# Tuning a nanobody against an HTH marR-type domain-containing protein

Target, an HTH marR-type domain-containing protein: MSSRPDAAESLGPALAFLERLWALNHALEQLSGQMAKRLGVTAQQRLIIRCVGKFPGVPAGQLASLLHLDPGTISASLARLEAKGLIERKRDQKDQRRTWLGLTDAGRALDCSTPGTVECAVEALLAGTHVSDIEATARVLSSLRAHLEQQLEP

Starting nanobody, numbered sequentially: QVQLQESGGGLVQAGGSLRLSCAASGTFSGLYTDGWYRQAPGKQREWVAGITFNDITLYADFVKGRFTISRDNAKNTVFLQMNSLKPEDTAVYYCNRILFTSSVGSGPWGKGTQVTVSS

In silico complex, binder last:
């Protein structure tokens, strides 16, 4: 841990908390970039593949909600994955306005546990962390998101 | 290892309601989603609804507000409240717990619970 109680007092509690968030975001971005070079997919792209594999037919809008992406971002990501031959879209035979979202054979090959991924790091953390700490962290992060959204102007 | 058992199915008239239960046993930690799936005769299994470990709910488009997924952590049980049932909802319904980070939690499907909606 690079943070200490004295460091937190120096910055004040709000800025000390933000420093931790920025450091975490930087680590995620660095590993995602490495994943893109080594595996052909970013952390976000891999997560989309995993979600589609788990929930065949999930609507794109609900993927956006789950991953906290705006509609344009999820649309672009799905288009890039489709162009890479990793996902496919099919119209529902009974209702052509419905689209089924699924993995191709190439996409299914990526729908598995893989070293060197953000998922691998998270899995290791969770294996060594008490359930109560995981739950408290999830609650705090969700509360922070709500406070940030409250500051957004209509 | 987590074991899941489905119950609550039955025969119901169109427009009626059923509540399915998915009881989990065993110990588990990690990021996961509990989900309901269904399979009608001659069709592929399709995802119906999901709830993450932190209570984010997800629904297939065909649900259109008719079904509600929920969880009771004290009973370690996931529910699917199905309202306004239609004959096309007739299927065997399965629950499954899925790790976002691996397919290990996707394990074998259970027997499921039959839902039959008469016209």
């Amino acid at each position: 841990m690079s943070s200490r109680p004295d460091a937190a007092e120096s910055l004040g509690p709000a800025l000390a908390f933000l420093e931790r968030l920025w450091a975490l975001n930087h680590a995620l971005e660095q590993l995602s970039g490495q994943m893109a070079k080594r595996l052909g997919v970013t952390a976000q792209q891999r997560l989309i593949i995993r979600c589609v594999g788990k929930f065949p037919g999930v609507p794109a809008g609900q993927l956006a909600s789950l991953l906290h992406l705006d509609p344009g971002t999820i649309s672009a990501s799905l288009a890039r994955l489709e162009a890479k031959g990793l996902i496919e879209r099919k119209r529902d035979q009974k209702d052509q306005r419905r689209t089924w979202l699924g993995l191709t054979d190439a996409g299914r090959a990526l729908d598995c546990s893989t070293p060197g991924t953000v998922e691998c790091a998270v899995e290791a953390l969770l294996a060594g962390t008490h359930v109560s700490d995981i739950e408290a962290t999830a609650r705090v992060l969700s509360s922070l998101r709500a406070h940030l959204e409250q500051q957004l102007e209509p | 290892q987590v074991q899941l058992q489905e119950s609550g199915g039955g025969l119901v008239q169109a427009g009626g309601s059923l509540r399915l239960s998915c009881a989990a046993s065993g110990t588990f930690s990690g990021l996961y989603t509990d989900g309901w799936y269904r399979q009608a005769p001659g069709k592929q299994r399709e995802w119906v609804a999901g709830i993450t470990f932190n209570d984010i709910t997800l629904y297939a488009d065909f649900v259109k507000g008719r079904f509600t997924i929920s969880r009771d952590n004290a009973k370690n049980t996931v529910f699917l409240q199905m309202n306004s049932l239609k004959p096309e909802d007739t299927a065997v319904y399965y629950c499954n717990r899925i790790l976002f980070t691996s397919s290990v939690g996707s394990g074998p499907w259970g027997k499921g619970t039959q839902v039959t909606v008469s016209s």

All structures and mutation effects described here came from computational predictions rather than measurements.

## Round 1: Tyr59→Val/Thr101→Arg

Predicted affinity decreased with Tyr59→Val/Thr101→Arg. The binder's Tyr59 (CDR2) and Thr101 (CDR3) had made backbone hydrogen bonds to target Gln62 and Arg50, respectively. The variant could not be placed reliably, so repulsion between the new arginine and target Arg50 was only a possible explanation.

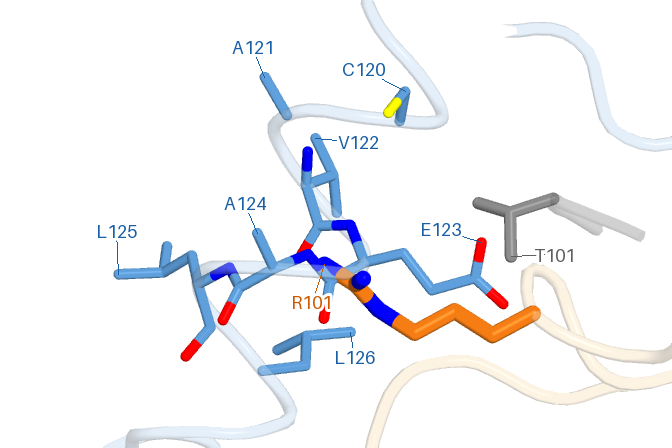
Thr101→Arg overlaid on the earlier pose, with the old side chain gray, the new one orange and target residues Cys120 to Leu126 blue. Here and below, any dashes link polar atoms that lie close in one sampled model; the description keeps to bonds found in a majority of the models.

## Round 2: Leu31→Met

Leu31→Met, in CDR1, ranked worse than the starting design. The leucine had no consistent partner on the target and the variant's placement was uncertain, leaving the decline unexplained.

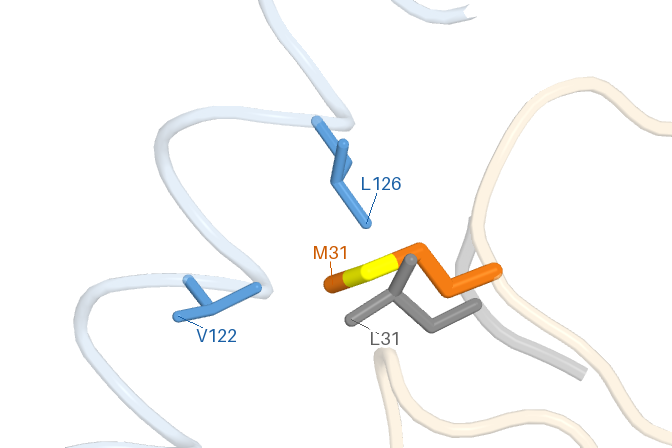
Leu31→Met overlaid on the earlier pose, near target Val122 and Leu126.

## Round 3: Phe100→Val/Thr101→His

The CDR3 pair Phe100→Val/Thr101→His was predicted to be harmful, so the starting design remained the current lead. Binder Phe100 had only grazed target Arg50 and Glu119, while its neighbor bonded to that arginine through the backbone. No dependable binding mode emerged for the variant.

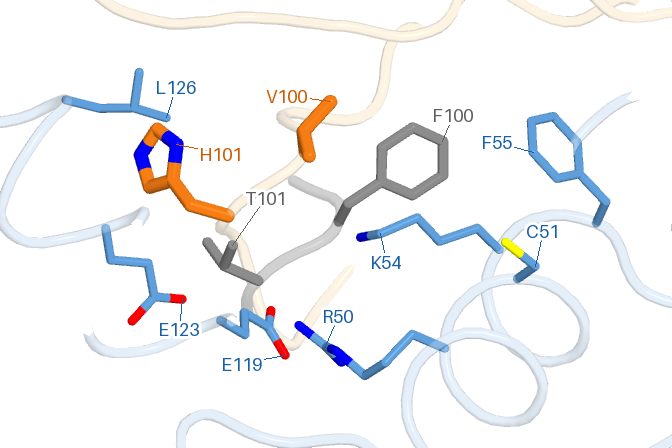
Phe100→Val/Thr101→His with target Arg50, Lys54, Glu119 and Glu123.

## Round 4: Asn54→Phe/Ile56→Phe

Asn54→Phe/Ile56→Phe increased predicted affinity, and the variant became the current lead. Neither CDR2 position had engaged the target consistently. Now binder Phe54 rested against target Ala138, and binder Phe56 against target Ser65 and Leu66, suggesting that the rings usefully covered helical surface.

The nanobody also shifted. Its Phe62 left target Arg98, and its Asp61 and Lys64 approached like charges on target Asp92 and Arg98, a possible cost that the new packing apparently outweighed.

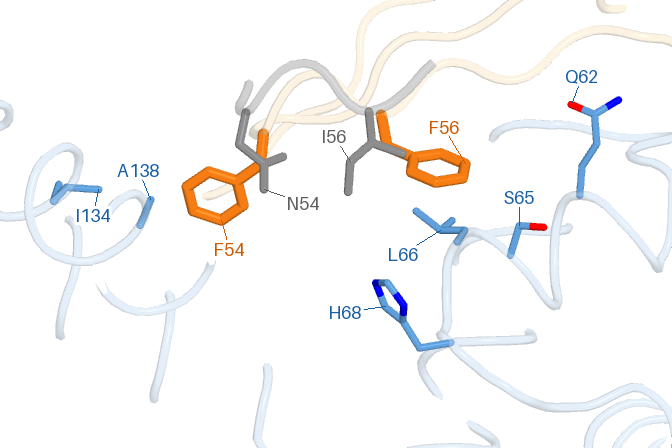
Asn54→Phe/Ile56→Phe with target Ser65, Leu66, Ile134 and Ala138.

## Round 5: Leu31→Phe/Phe56→Leu/Tyr59→Asn/Leu99→Ile

With Leu31→Phe/Phe56→Leu/Tyr59→Asn/Leu99→Ile, predicted affinity was far lower. In the current lead, these positions had respectively met target Leu126, covered Ser65 and Leu66, bonded to Gln62 and brushed Lys54. Four simultaneous mutations and an unreliable modelled complex left the cause open.

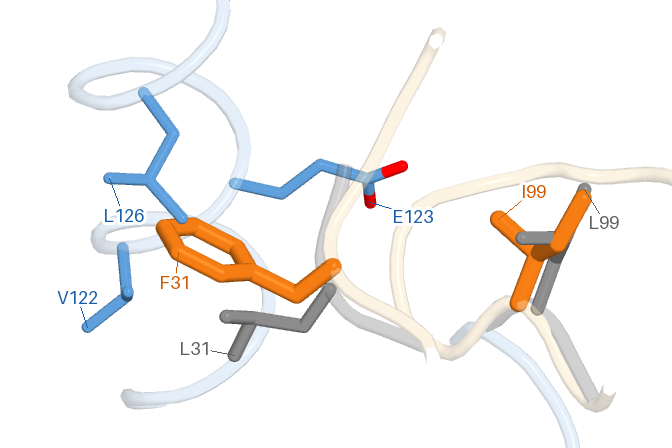
Leu31→Phe/Leu99→Ile overlaid on the earlier pose, near target Val122, Glu123 and Leu126.

## Round 6: Tyr59→Asn

Alone, Tyr59→Asn was predicted to be harmless, ranking about level with the current lead, and was not kept. The hydrogen bond to target Gln62 survived, plausibly because it used the binder's backbone. Elsewhere, binder Leu58 lost its packing against target Leu66, while binder Asp61 moved away from the like-charged target Asp92.

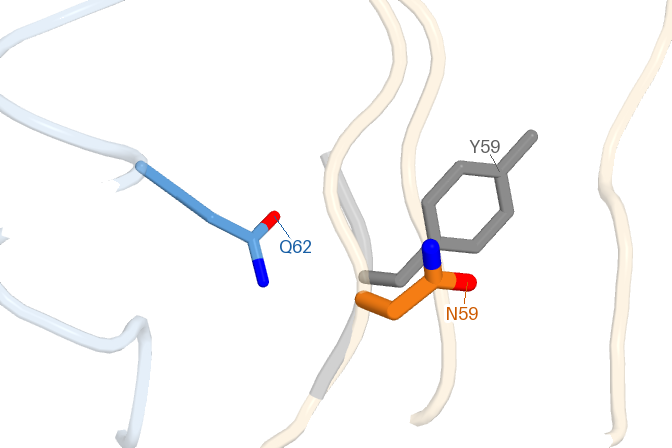
Tyr59→Asn beside target Gln62.

## Round 7: Phe56→Trp

Phe56→Trp sharply decreased predicted affinity. Phenylalanine had lain against target Ser65 and Leu66, whereas the tryptophan variant found no convincing placement. The larger ring system may have been too bulky for that helix face.

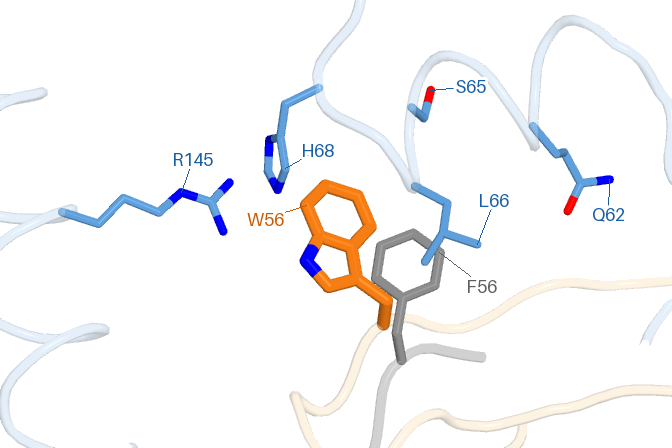
Phe56→Trp with target Gln62, Ser65, Leu66 and His68.

## Round 8: Phe56→Ile/Thr101→Ser

Phe56→Ile/Thr101→Ser ranked worse. Binder Ile56 still reached target Leu66 but no longer Ser65, and binder position 101 traded a glancing contact with target Ser113 for packing against Glu123. Reduced coverage of the helix was a plausible cause, although the mutations were not separated.

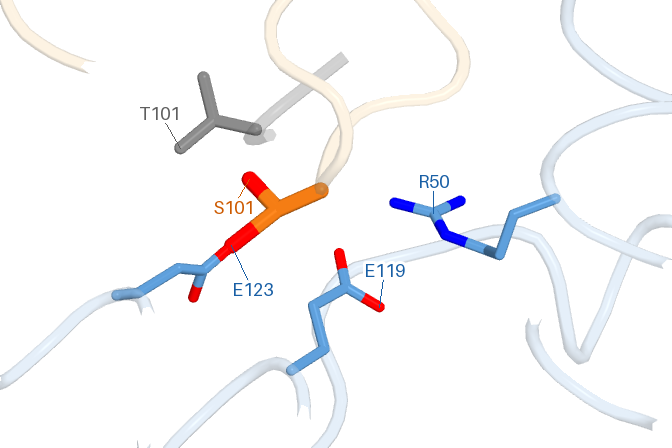
Thr101→Ser near target Arg50, Glu119 and Glu123, with the old binder overlaid on the new pose.

## Round 9: Thr52→Val

Predicted affinity was far higher with Thr52→Val, which joined the current lead. This CDR2 threonine had scarcely reached target Leu66, but valine nestled against both Phe55 and Leu66. Replacing a hydroxyl with a methyl preserved the branched shape and probably suited these nonpolar neighbors better.

Binder Thr33, Phe53 and Phe54 gained packing with target Lys54, Leu66 and Ile134, respectively, and binder Lys64 drew away from target Arg98. Binder Leu58 and Ile98 lost their packing against target Leu66 and Lys54.

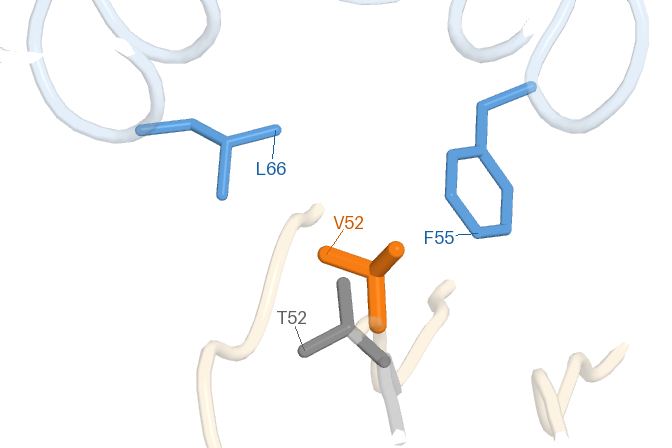
Thr52→Val with target Phe55 and Leu66.

## Round 10: Tyr32→Phe/Leu99→Thr

Tyr32→Phe/Leu99→Thr was predicted to be harmful. Binder position 32 had no lasting target contact with either ring, and position 99 lost faint contacts with target Lys54 and Glu123. Binder Ile98 regained its packing against target Lys54, so the contacts offered little explanation.

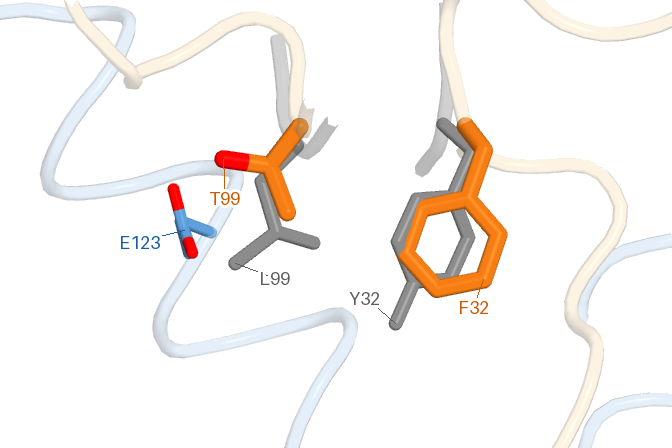
Tyr32→Phe/Leu99→Thr with target Glu123.

## Round 11: Ile98→Thr/Leu99→Thr/Phe100→Leu/Ser102→Thr

Ile98→Thr/Leu99→Thr/Phe100→Leu/Ser102→Thr ranked better, and all four CDR3 mutations were carried forward. Marginal contacts became hydrogen bonds: binder Thr98 bonded to target Lys54, while binder Thr99 engaged that lysine through its backbone and target Glu123 through its hydroxyl.

Binder Phe100 had leaned on target Leu47, Arg50, Cys51 and Lys54. Leucine instead met target Val122, keeping the backbone bond to Arg50 but losing that to Lys54. Binder Thr102 retained serine's backbone bonds to both.

Binder Thr101 gained packing with target Cys120 and a backbone bond to Glu123, though CDR2 gave up some contact with target Leu66 and Ile134. Small polar side chains seemed to suit this charged patch, but no single mutation could be credited.

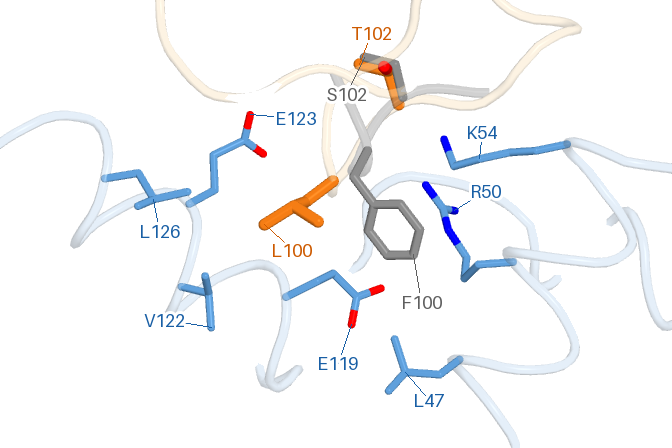
Phe100→Leu/Ser102→Thr with target Leu47, Arg50, Lys54 and Val122.

## Round 12: Thr33→Trp/Leu58→Pro/Thr101→Asn/Thr102→Leu

Thr33→Trp/Leu58→Pro/Thr101→Asn/Thr102→Leu brought a large decrease in predicted affinity. The tryptophan added target Leu47, Arg50 and Cys51 as partners but left Phe55, while the proline lost target Gln62 and Leu66. The asparagine kept only target Glu123, dropping Arg50, Ser113, Glu119 and Cys120. Binder Leu102 lost the bond to target Lys54, and binder Thr99 lost its hydrogen bonds too. Extra packing apparently could not offset these losses.

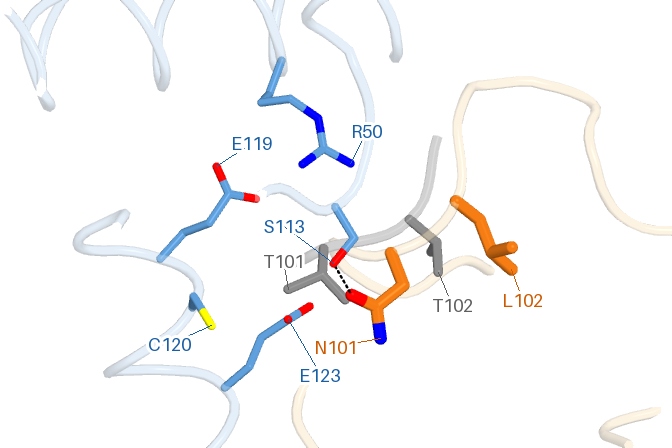
Thr101→Asn/Thr102→Leu with target Arg50, Ser113, Glu119, Cys120 and Glu123.

## Round 13: Thr33→Leu/Gly50→Leu/Tyr59→Ile/Ser103→Thr

Thr33→Leu/Gly50→Leu/Tyr59→Ile/Ser103→Thr ranked far worse. Both leucines contacted target Phe55 and the bond to Gln62 persisted, but binder positions 33 and 103 lost target Lys54 and Asp111, respectively. Framework Tyr37 lost its bond to the target Lys54 backbone, and framework Trp47 exchanged packing against target Pro56 and Gly57 for a hydrogen bond. Bulk in place of glycine may have disturbed this region.

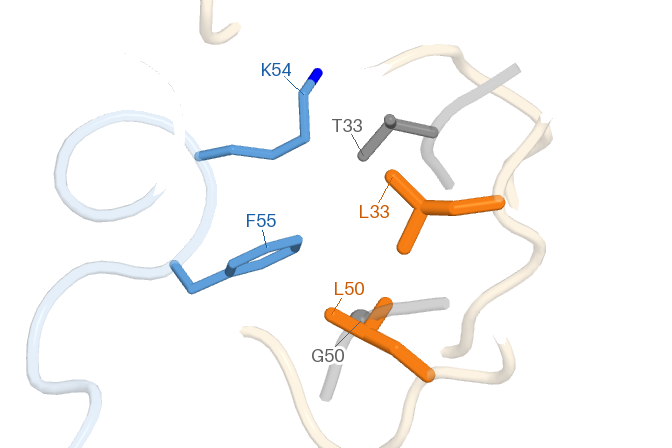
Thr33→Leu/Gly50→Leu with target Lys54 and Phe55.

## Round 14: Gly50→Asn/Val52→Ser/Leu100→Ile/Ser103→Phe

Gly50→Asn/Val52→Ser/Leu100→Ile/Ser103→Phe was predicted to be very harmful. The nanobody sat differently: its position 52 moved from target Phe55 to Pro56, and its position 100 from target Arg50 and Val122 to Lys54, Phe55 and Leu66. Binder Asn50 had no stable partner, and binder Phe103 merely skimmed target Glu123 instead of meeting Asp111. Losing the nonpolar valine may have contributed, consistent with round 9.

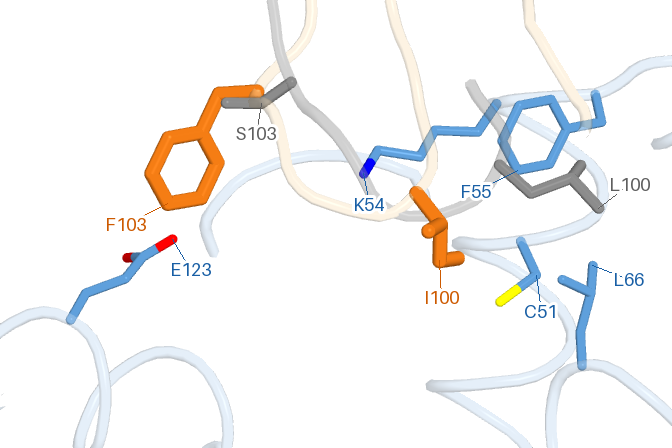
Leu100→Ile/Ser103→Phe near target Lys54, Phe55, Leu66 and Glu123, with the old binder overlaid on the new pose.

## Round 15: Thr33→Val/Thr99→Leu

Predicted affinity was lower after Thr33→Val/Thr99→Leu. The valine preserved packing with target Lys54 and Phe55. The leucine kept its backbone bond to target Lys54 but, lacking a hydroxyl, lost the bond to Glu123, a likely contributor. Binder Leu100 also left target Val122, while binder Phe53 regained target Leu66.

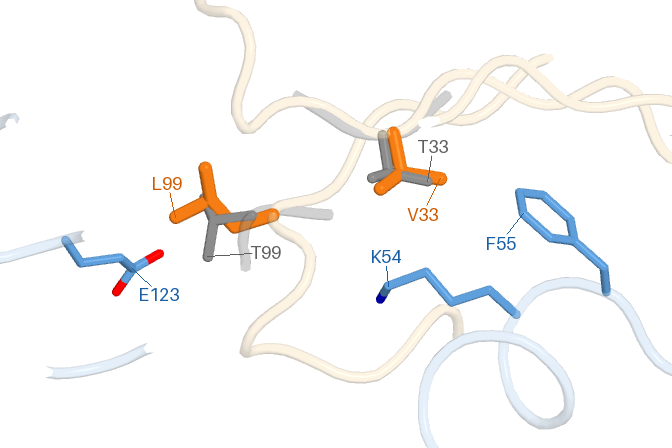
Thr33→Val/Thr99→Leu with target Lys54, Phe55 and Glu123.

## What this target wants from a binder

The best design came from round 11 and ranked far better than the start, carrying Thr52→Val/Asn54→Phe/Ile56→Phe/Ile98→Thr/Leu99→Thr/Phe100→Leu/Ser102→Thr.

Its sequence: QVQLQESGGGLVQAGGSLRLSCAASGTFSGLYTDGWYRQAPGKQREWVAGIVFFDFTLYADFVKGRFTISRDNAKNTVFLQMNSLKPEDTAVYYCNRTTLTTSVGSGPWGKGTQVTVSS

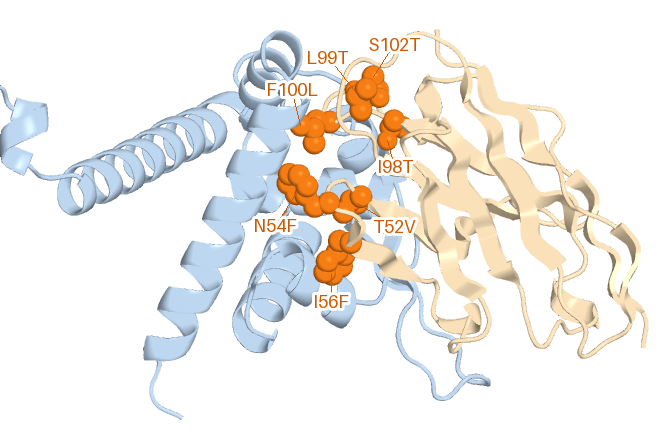
The whole complex, with the target pale blue, the binder pale orange and side chains that differ from the start as orange spheres.

In CDR2, the predictions favored nonpolar side chains: Val52 against target Phe55, the clearest single gain, and the Phe54 and Phe56 pair against target Ala138, Ser65 and Leu66. Binder position 59 bonded through its backbone and tolerated asparagine.

In CDR3, they favored threonines at 98, 99, 101 and 102, hydrogen bonding by side chain or backbone to target Arg50, Lys54, Ser113 and Glu123, with binder Leu100 against target Val122. Context seemed to matter, since Leu99→Thr also appeared in a variant that ranked worse.

The predictions also favored keeping binder Thr33, Tyr37, Trp47 and Leu58 around target Lys54 and Phe55. They disfavored tryptophan at binder position 56 and a hydroxyl at 52. Replacing binder Gly50 or Thr101 always ranked worse too, though each was only changed alongside other mutations.